The target is the GST N-terminal domain of glutathione S-transferase A from Pleuronectes platessa.

Target sequence: KDMTLLWGSGSPPCWRVMIVLEEKNLQAYNSKLLSFEKGEHKSAEVMSMNPRGQLPSFKHGSKVLNESYAACMYLESQFKSQG

Starting binder: SSLREFFRREPEKYPEFRLLYEVFRRTARRARKAVAAGGEELKKAAAVEIAKDIREYARRMEEEFGLARLGRENAAFMADYLSFLLGVPVRLNQ

Co-folded model of the target and the binder:
């Protein structure tokens, strides 16, 4: 699959994106749980997608969406017939 | 689904997430059903019912978890997203 979600536990903005993915029946995304305690939200992988080091960070192909509302709207517009 | 399995296995870990999941899922399904059925009046009726559910969600976040601010933020998010999905506004303040 060409979708990746970088997320952190206990994060409501991350949960918003996860719920939309679930409702769209998009099961084959690469889900990466990162530890805020260990600073993994500031890792090279996160920083390469989001220079502010904030989660969630969502990628679909060449598109990177670093804000939960934008990611959810993108998913709705790209997968209208699913869910 | 993986979220439903998570909530079955660990029902007490994030009770506010569980509430958000249940309400958002229910309101999204109502919105999609109205869109699939078509008709502006069906979408408007769905928007009214969705708004009622979202207001109740916000009330429960405050009363059950003491999370009024988070509840309002998530309520606003759901209203905006579901308005986009439904094609008619979901109005939380009447």
């Amino acid at each position: 699959k060409d979708m990746t979600l970088l997320w952190g536990s206990g994060s409501p903005p991350c949960w918003r994106v996860m719920i939309v993915l679930e409702e769209k029946n998009l099961q084959a995304y690469n889900s990466k749980l990162l530890s805020f305690e260990k600073g993994e939200h500031k890792s090279a992988e996160v920083m390469s997608m989001n220079p502010r080091g904030q989660l969630p960070s969502f990628k679909h192909g060449s598109k990177v969406l670093n804000e939960s509302y934008a990611a959810c709207m993108y998913l709705e517009s790209q997968f209208k017939s699913q869910g | 689904s993986s979220l439903r399995e998570f909530f079955r296995r660990e029902p007490e870990k994030y009770p506010e997430f569980r509430l958000l999941y249940e309400v958002f899922r229910r309101t999204a399904r109502r919105a999609r059903k109205a869109v699939a059925a078509g008709g502006e009046e069906l979408k408007k009726a769905a928007a009214v019912e969705i708004a009622k559910d979202i207001r109740e969600y916000a009330r429960r976040m405050e009363e059950e978890f003491g999370l009024a601010r988070l509840g309002r933020e998530n309520a606003a998010f759901m209203a905006d997203y579901l308005s986009f999905l439904l094609g008619v506004p979901v109005r939380l303040n009447q």

All structures and binding changes described here are computed predictions, not experimental observations.

## Mutant 1

Q: What happens when the binder takes p.Phe17Glu in helix 2 and p.Tyr81Phe in helix 4?

A: The pair is predicted to impair binding. In the starting design, our first baseline, Phe17 rests on target Trp15 and Ile19, while Tyr81 hydrogen-bonds to target Glu76. The mutant has no reliable pose, but a charge on a greasy surface, the missing hydroxyl or both could be responsible.

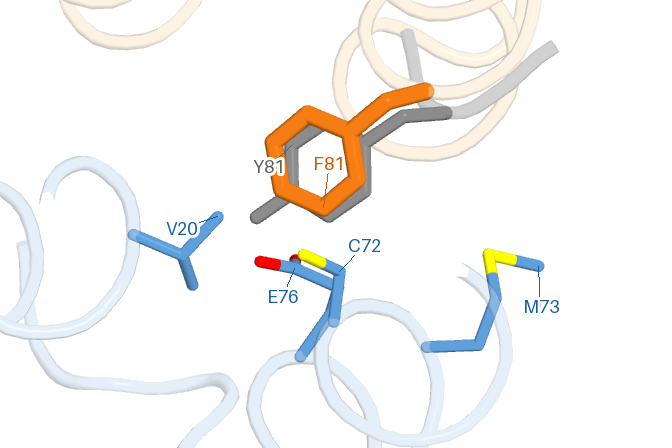
Binder p.Tyr81Phe beside target Val20, Cys72, Met73 and Glu76, with the old side chain gray, the new one orange and target residues blue. In every panel, a dashed line is a polar contact in that particular model; only those that persist from model to model count as bonds in the text.

## Mutant 2

Q: How does p.Asp80Gly, in helix 4, fare?

A: Predicted binding stays about level. Asp80 leans on target Tyr69, which glycine hardly reaches, and binder Tyr81 loses contact with target Met73. The aspartate seems to add little overall, and the baseline stands.

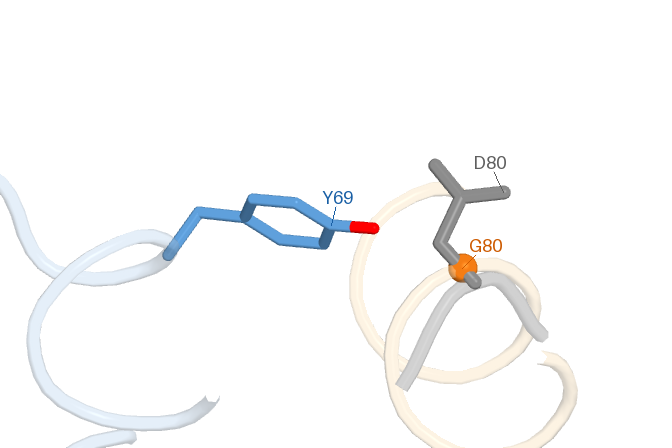
Binder p.Asp80Gly with target Tyr69.

## Mutant 3

Q: What does p.Phe77Val do in the same helix?

A: It is predicted to impair binding and is dropped. The Phe77 ring lies against target Arg16, Tyr69 and Cys72. The mutant cannot be placed with confidence; valine is also hydrophobic, but probably too short to span these residues.

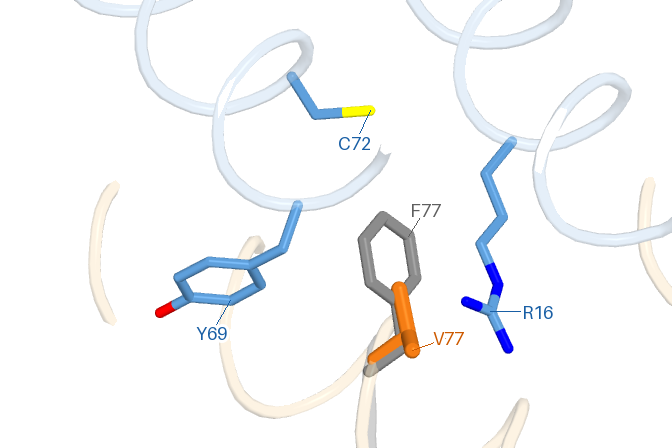
Binder p.Phe77Val laid onto the baseline pose, with target Arg16, Tyr69 and Cys72.

## Mutant 4

Q: What follows when p.Tyr14Phe removes a hydroxyl from helix 2?

A: Binding is predicted to change little, so the baseline stays. The hydrogen bond to target Ser9 goes, while the ring still covers target Gly10 and Trp15. That bond appears dispensable.

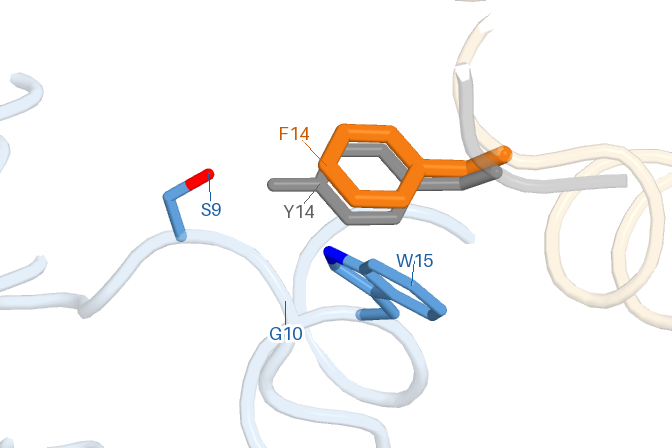
Binder p.Tyr14Phe with target Ser9, Gly10 and Trp15.

## Mutant 5

Q: And when p.Tyr14Gly removes the whole side chain?

A: This is predicted to improve binding, and Gly14 enters the baseline. Glycine keeps none of the tyrosine's steady contacts, and binder Leu3 leaves target Ile19. However, binder Ser2 now meets target Trp7 and Met18 and hydrogen-bonds to target Ser31. Since phenylalanine was neutral, losing the ring may be what lets helix 1 settle differently.

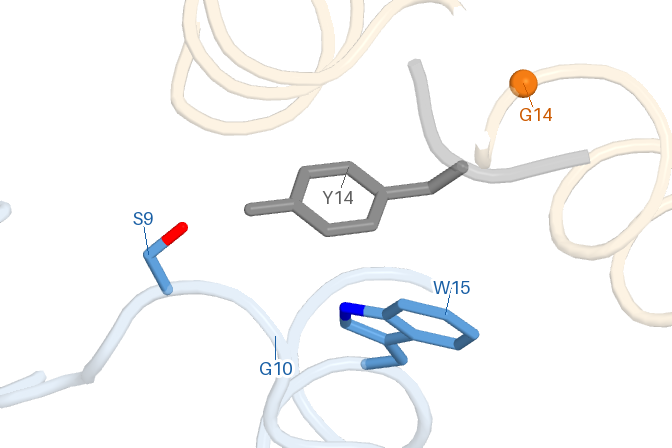
Binder p.Tyr14Gly with target Ser9, Gly10 and Trp15.

## Mutant 6

Q: How does helix 4 respond to p.Phe77Asp with p.Tyr81Lys?

A: Together they are predicted to impair binding severely and are discarded. The baseline's rings cover target Arg16, Tyr69, Cys72, Met73 and Glu76 between them. No dependable pose emerges with the charged replacements, which probably pack poorly and are costly to bury. Their separate effects are unknown.

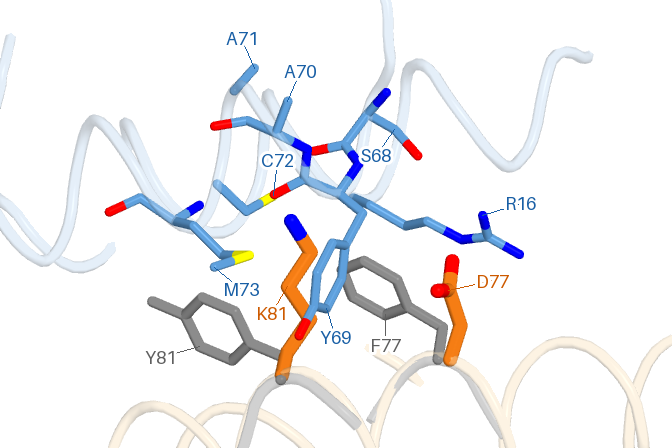
Binder p.Phe77Asp and p.Tyr81Lys laid onto the baseline pose, near target Arg16, Tyr69, Cys72 and Met73.

## Mutant 7

Q: What comes of p.Ser2Asn in helix 1 plus p.Glu16Leu in helix 2?

A: Predicted binding is much the same, and neither is kept. Asn2 gives up serine's contacts with target Trp7, Met18 and Ser31, but retains a hydrogen bond to target Tyr29 and bonds through its backbone to target Gln27. Leu16 touches target Trp15, as glutamate did. The exchanges may balance out.

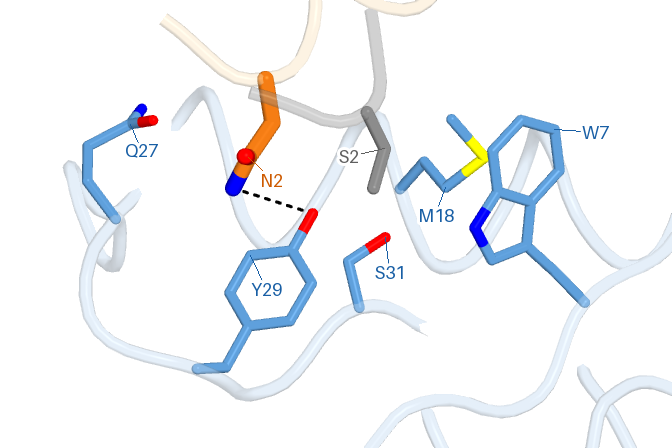
Binder p.Ser2Asn with target Trp7, Met18, Gln27, Tyr29 and Ser31.

## Mutant 8

Q: What is the effect of p.Phe17Arg and p.Arg32Lys, both in helix 2?

A: A large impairment of binding is predicted, so both are left behind. In the baseline, Phe17 covers target Trp15 and Ile19, and Arg32 forms salt bridges with target Glu23 and Glu76. The mutant's placement is uncertain. Both charges tried at position 17 accompany a loss, suggesting a hydrophobic preference, though neither is tested alone.

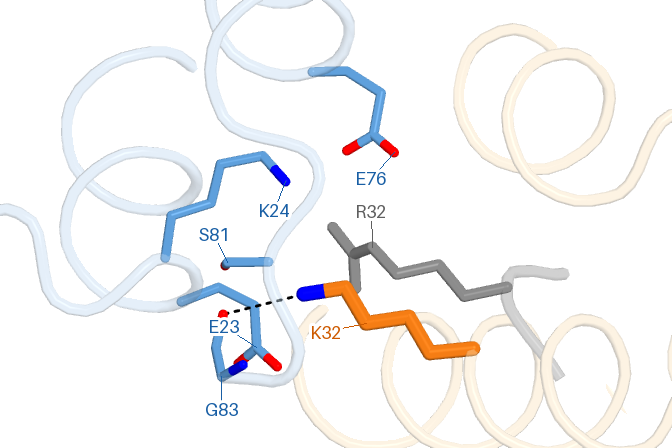
Binder p.Arg32Lys near target Glu23, Lys24, Glu76 and Gly83.

## Mutant 9

Q: Where does combining p.Glu16Lys with p.Phe77Tyr lead?

A: The combination is predicted to impair binding greatly and is set aside. It reverses a charge beside target Trp15 and adds a hydroxyl to the ring facing target Arg16, Tyr69 and Cys72. Without a trustworthy pose, contacts cannot tell us which matters more.

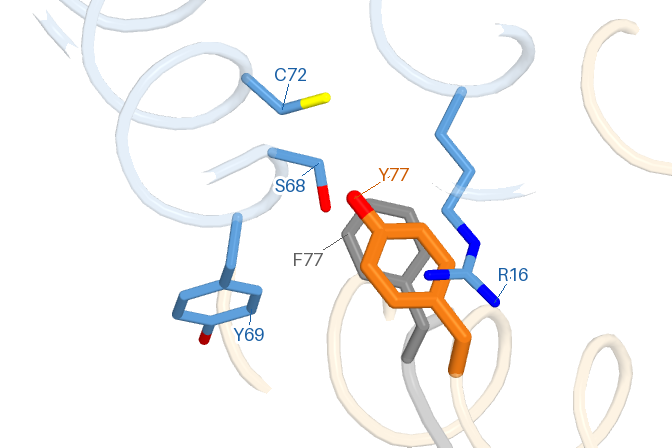
Binder p.Phe77Tyr with target Arg16, Ser68, Tyr69 and Cys72.

## Mutant 10

Q: What does p.Phe77Tyr do alone?

A: It is predicted to impair binding, though less than the pair, suggesting that Lys16 added to that loss. The pose is again unresolved. The site formed by target Arg16, Tyr69 and Cys72 may lack room or a partner for the hydroxyl. Phe77 stays.

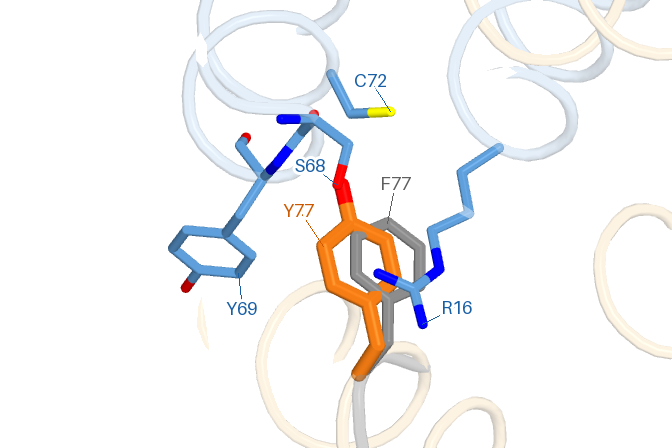
Binder p.Phe77Tyr laid onto the baseline pose, with target Arg16, Ser68, Tyr69 and Cys72.

## Mutant 11

Q: How does p.Leu85Lys, in helix 4, compare with the baseline?

A: It is predicted to improve binding greatly and is carried forward. Leucine merely rests against target Glu76. Lysine keeps that contact, adds a salt bridge to it and hydrogen-bonds to the backbone of target Gly83. These gains apparently outweigh the nearby positive charge of target Lys24 and the loss of binder Arg32's salt bridge with target Glu23.

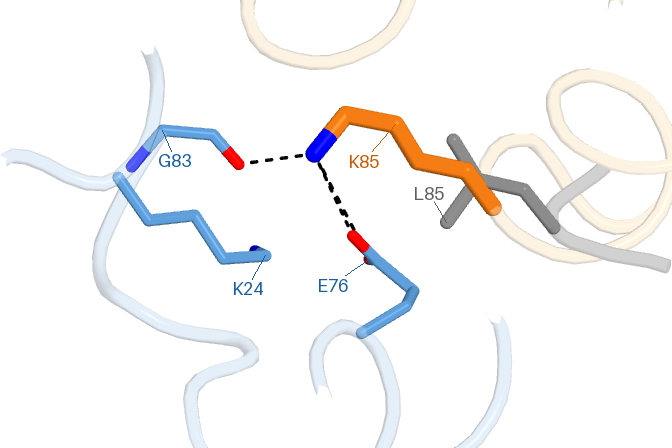
Binder p.Leu85Lys with target Lys24, Glu76 and Gly83.

## Mutant 12

Q: What does p.Phe6Gln do in helix 1?

A: It leaves predicted binding about the same and is not adopted here. Like phenylalanine, glutamine lies against target Trp7, Trp15 and Met18, and it adds hydrogen bonds to target Ser9, Trp15 and the Gly10 backbone. The new bonds may only repay the cost of taking an amide out of water.

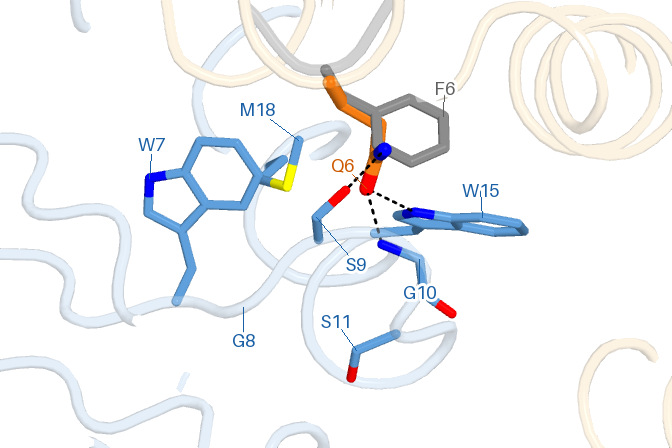
Binder p.Phe6Gln near target Trp7, Ser9, Gly10, Trp15 and Met18.

## Mutant 13

Q: What about the neighbouring mutation, p.Phe7Ile?

A: No real change in binding is predicted, and the baseline holds. Neither side chain touches the target steadily, which may explain the tolerance. Binder Leu3 gains contact with target Met18, and binder Phe84 with target Ser77, to no evident benefit.

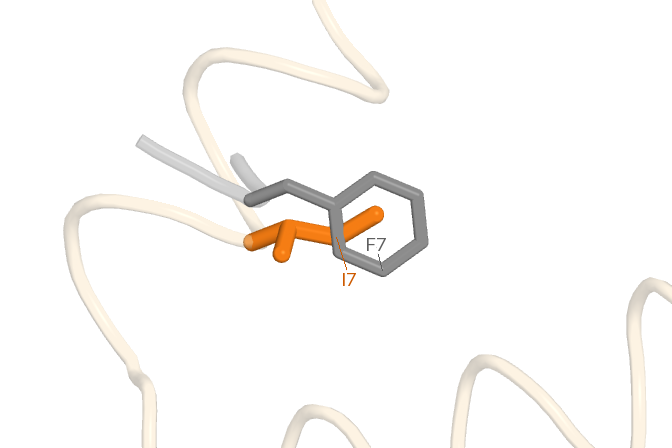
Binder p.Phe7Ile, with no target residue close enough to draw.

## Mutant 14

Q: How do p.Phe24Asn in helix 2 and p.Lys85Asn in helix 4 fare together?

A: They are predicted to impair binding sharply, and neither is retained. Phe24 normally covers target Ile19 and Val20, while Lys85 pairs with target Glu76. No convincing pose is found. Short, neutral asparagine probably replaces neither the hydrophobic surface nor the charge, but the blame cannot be divided.

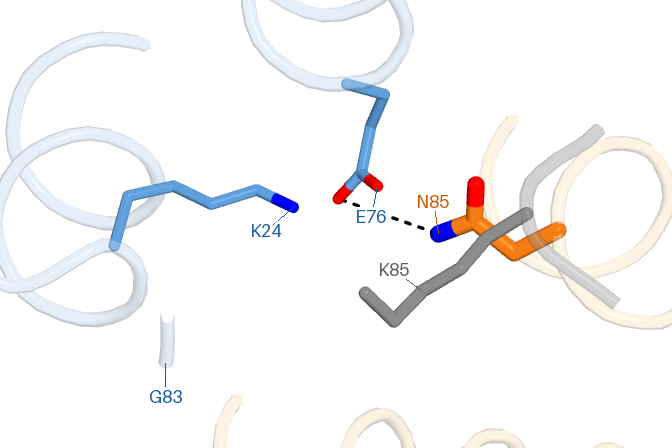
Binder p.Lys85Asn with target Lys24, Glu76 and Gly83.

## Mutant 15

Q: What is the result of p.Phe77Gln?

A: Glutamine is predicted to impair binding heavily, so phenylalanine remains. The new contacts cannot be assigned reliably, but a flexible polar amide seems a poor substitute for a flat ring against target Arg16, Tyr69 and Cys72.

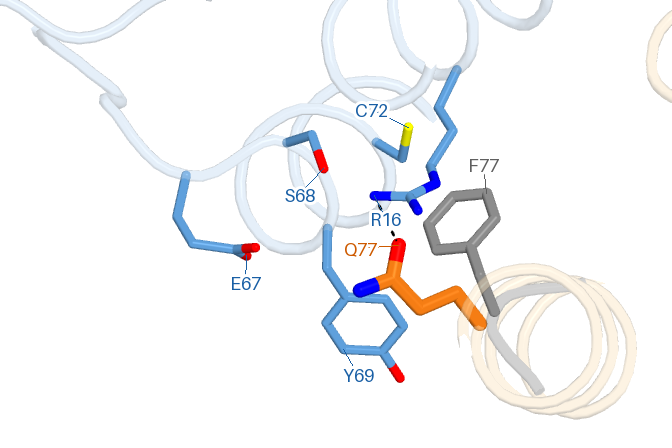
Binder p.Phe77Gln with target Arg16, Glu67, Ser68, Tyr69 and Cys72.

## Mutant 16

Q: What happens when p.Phe6Gln is paired with p.Glu16Ile?

A: Binding is predicted to improve, and both join the baseline. Gln6 again adds hydrogen bonds to target Ser9, Trp15 and the Gly10 backbone, while Ile16 takes over glutamate's contact with target Trp15. Binder Phe24 also reaches target Glu23. Gln6 alone was neutral, so Ile16 makes the difference in this setting, perhaps by suiting the tryptophan ring. Yet leucine brought no gain in mutant 7, so shape or cooperation with Gln6 may matter.

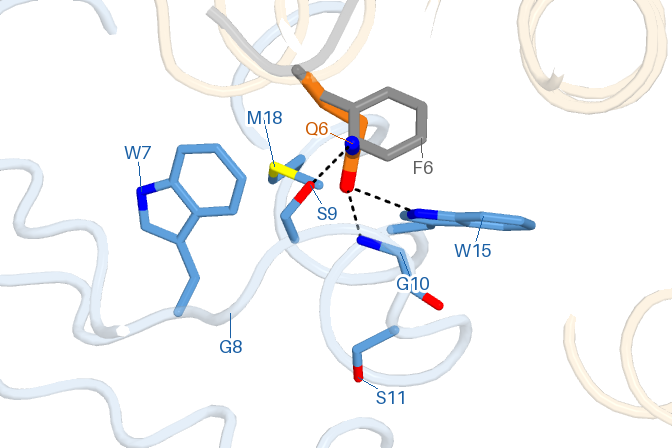
Binder p.Phe6Gln near target Trp7, Ser9, Gly10, Trp15 and Met18.

## Mutant 17

Q: And when p.Phe7Ile is paired with p.Asp80Ser?

A: This pair is predicted to improve binding and becomes the baseline. Position 7 still makes no steady contact, and Ser80 touches target Tyr69 as aspartate did. Elsewhere, binder Tyr21 gains a hydrogen bond to target Glu23 and binder Leu70 reaches target Trp15, while other hydrogen bonds disappear, including binder Asn74's to target Arg16. The contacts offer no clear explanation, and neither mutation can take sole credit.

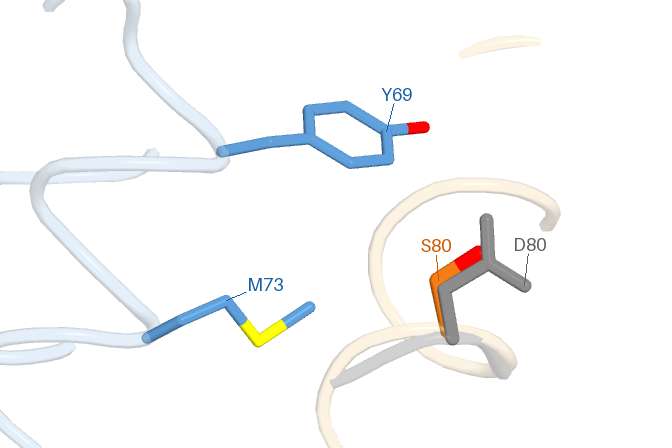
Binder p.Asp80Ser with target Tyr69 and Met73.

## Mutant 18

Q: What does a negative charge in helix 4, from p.Asn74Asp, do?

A: It is predicted to impair binding and is not kept. Asn74 only grazes target Arg16, whereas aspartate forms a salt bridge with it. Among other shifts, hydrogen bonds vanish between binder Ser2 and target Tyr29 and between binder Tyr21 and target Glu23. The local gain may come at the expense of the wider fit.

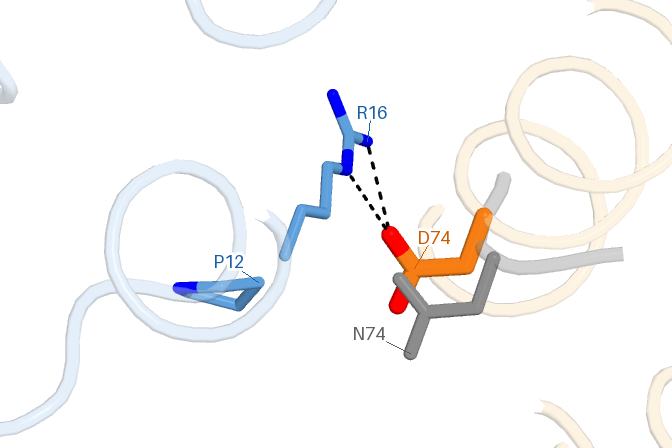
Binder p.Asn74Asp with target Pro12 and Arg16.

## Mutant 19

Q: How does p.Phe77Asn turn out?

A: The mutation is predicted to impair binding strongly and is rejected. Asparagine still touches target Arg16 but loses target Tyr69 and Cys72, and binder Tyr21 lets go of target Glu23. Binder Asn74 regains its bond to target Arg16, which apparently cannot make up for the missing ring.

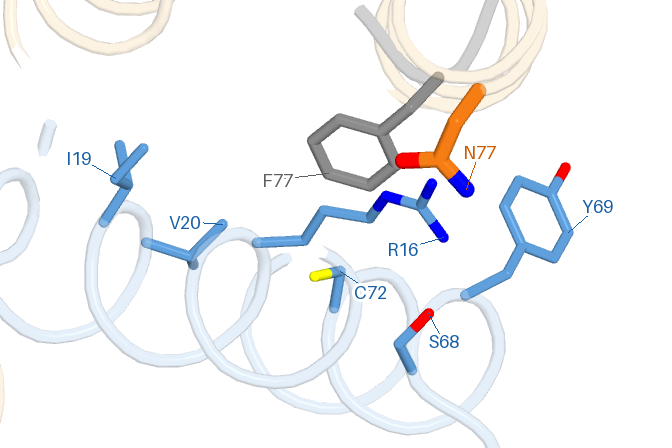
Binder p.Phe77Asn near target Arg16, Ile19, Val20, Tyr69 and Cys72.

## What the target wants

The best design is mutant 17, which carries p.Phe6Gln, p.Phe7Ile, p.Tyr14Gly, p.Glu16Ile, p.Asp80Ser and p.Leu85Lys. It is predicted to bind far better than the start, with a confidently modelled interface.

Final binder: SSLREQIRREPEKGPIFRLLYEVFRRTARRARKAVAAGGEELKKAAAVEIAKDIREYARRMEEEFGLARLGRENAAFMASYLSFKLGVPVRLNQ

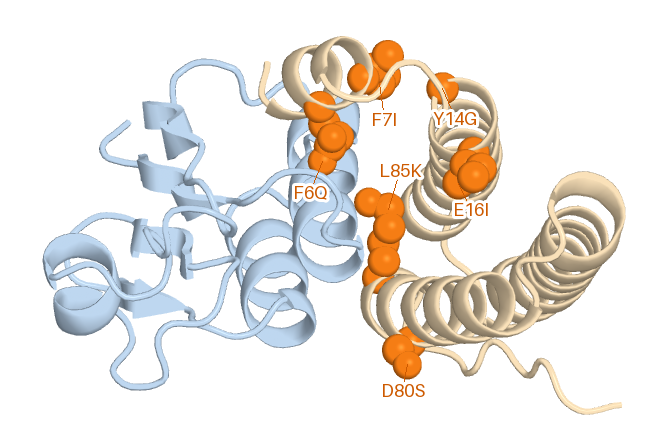
The whole final complex, with the target pale blue, the binder pale orange and side chains that differ from the start as orange spheres.

The predictions most clearly favor two residues in binder helix 4. Position 77 wants phenylalanine against target Arg16, Tyr69 and Cys72, where valine, tyrosine, glutamine and asparagine each do worse. Position 85 wants a long, positive side chain, with lysine reaching target Glu76 and the Gly83 backbone.

They also favor keeping binder Phe17, Phe24 and Tyr81 over the hydrophobic surface of target Trp15, Ile19, Val20 and Cys72, although this evidence comes only from paired mutations. Near target Trp15, the binder does better with glycine than with a ring at 14, and with Gln6 and Ile16 together. Its Ile7 and Ser80 are likewise favored as a pair.

The predictions argue against replacing the core aromatic residues with charged or polar ones. They also warn against judging a mutation by one new interaction: binder Asp74 gains a salt bridge, yet is expected to weaken binding.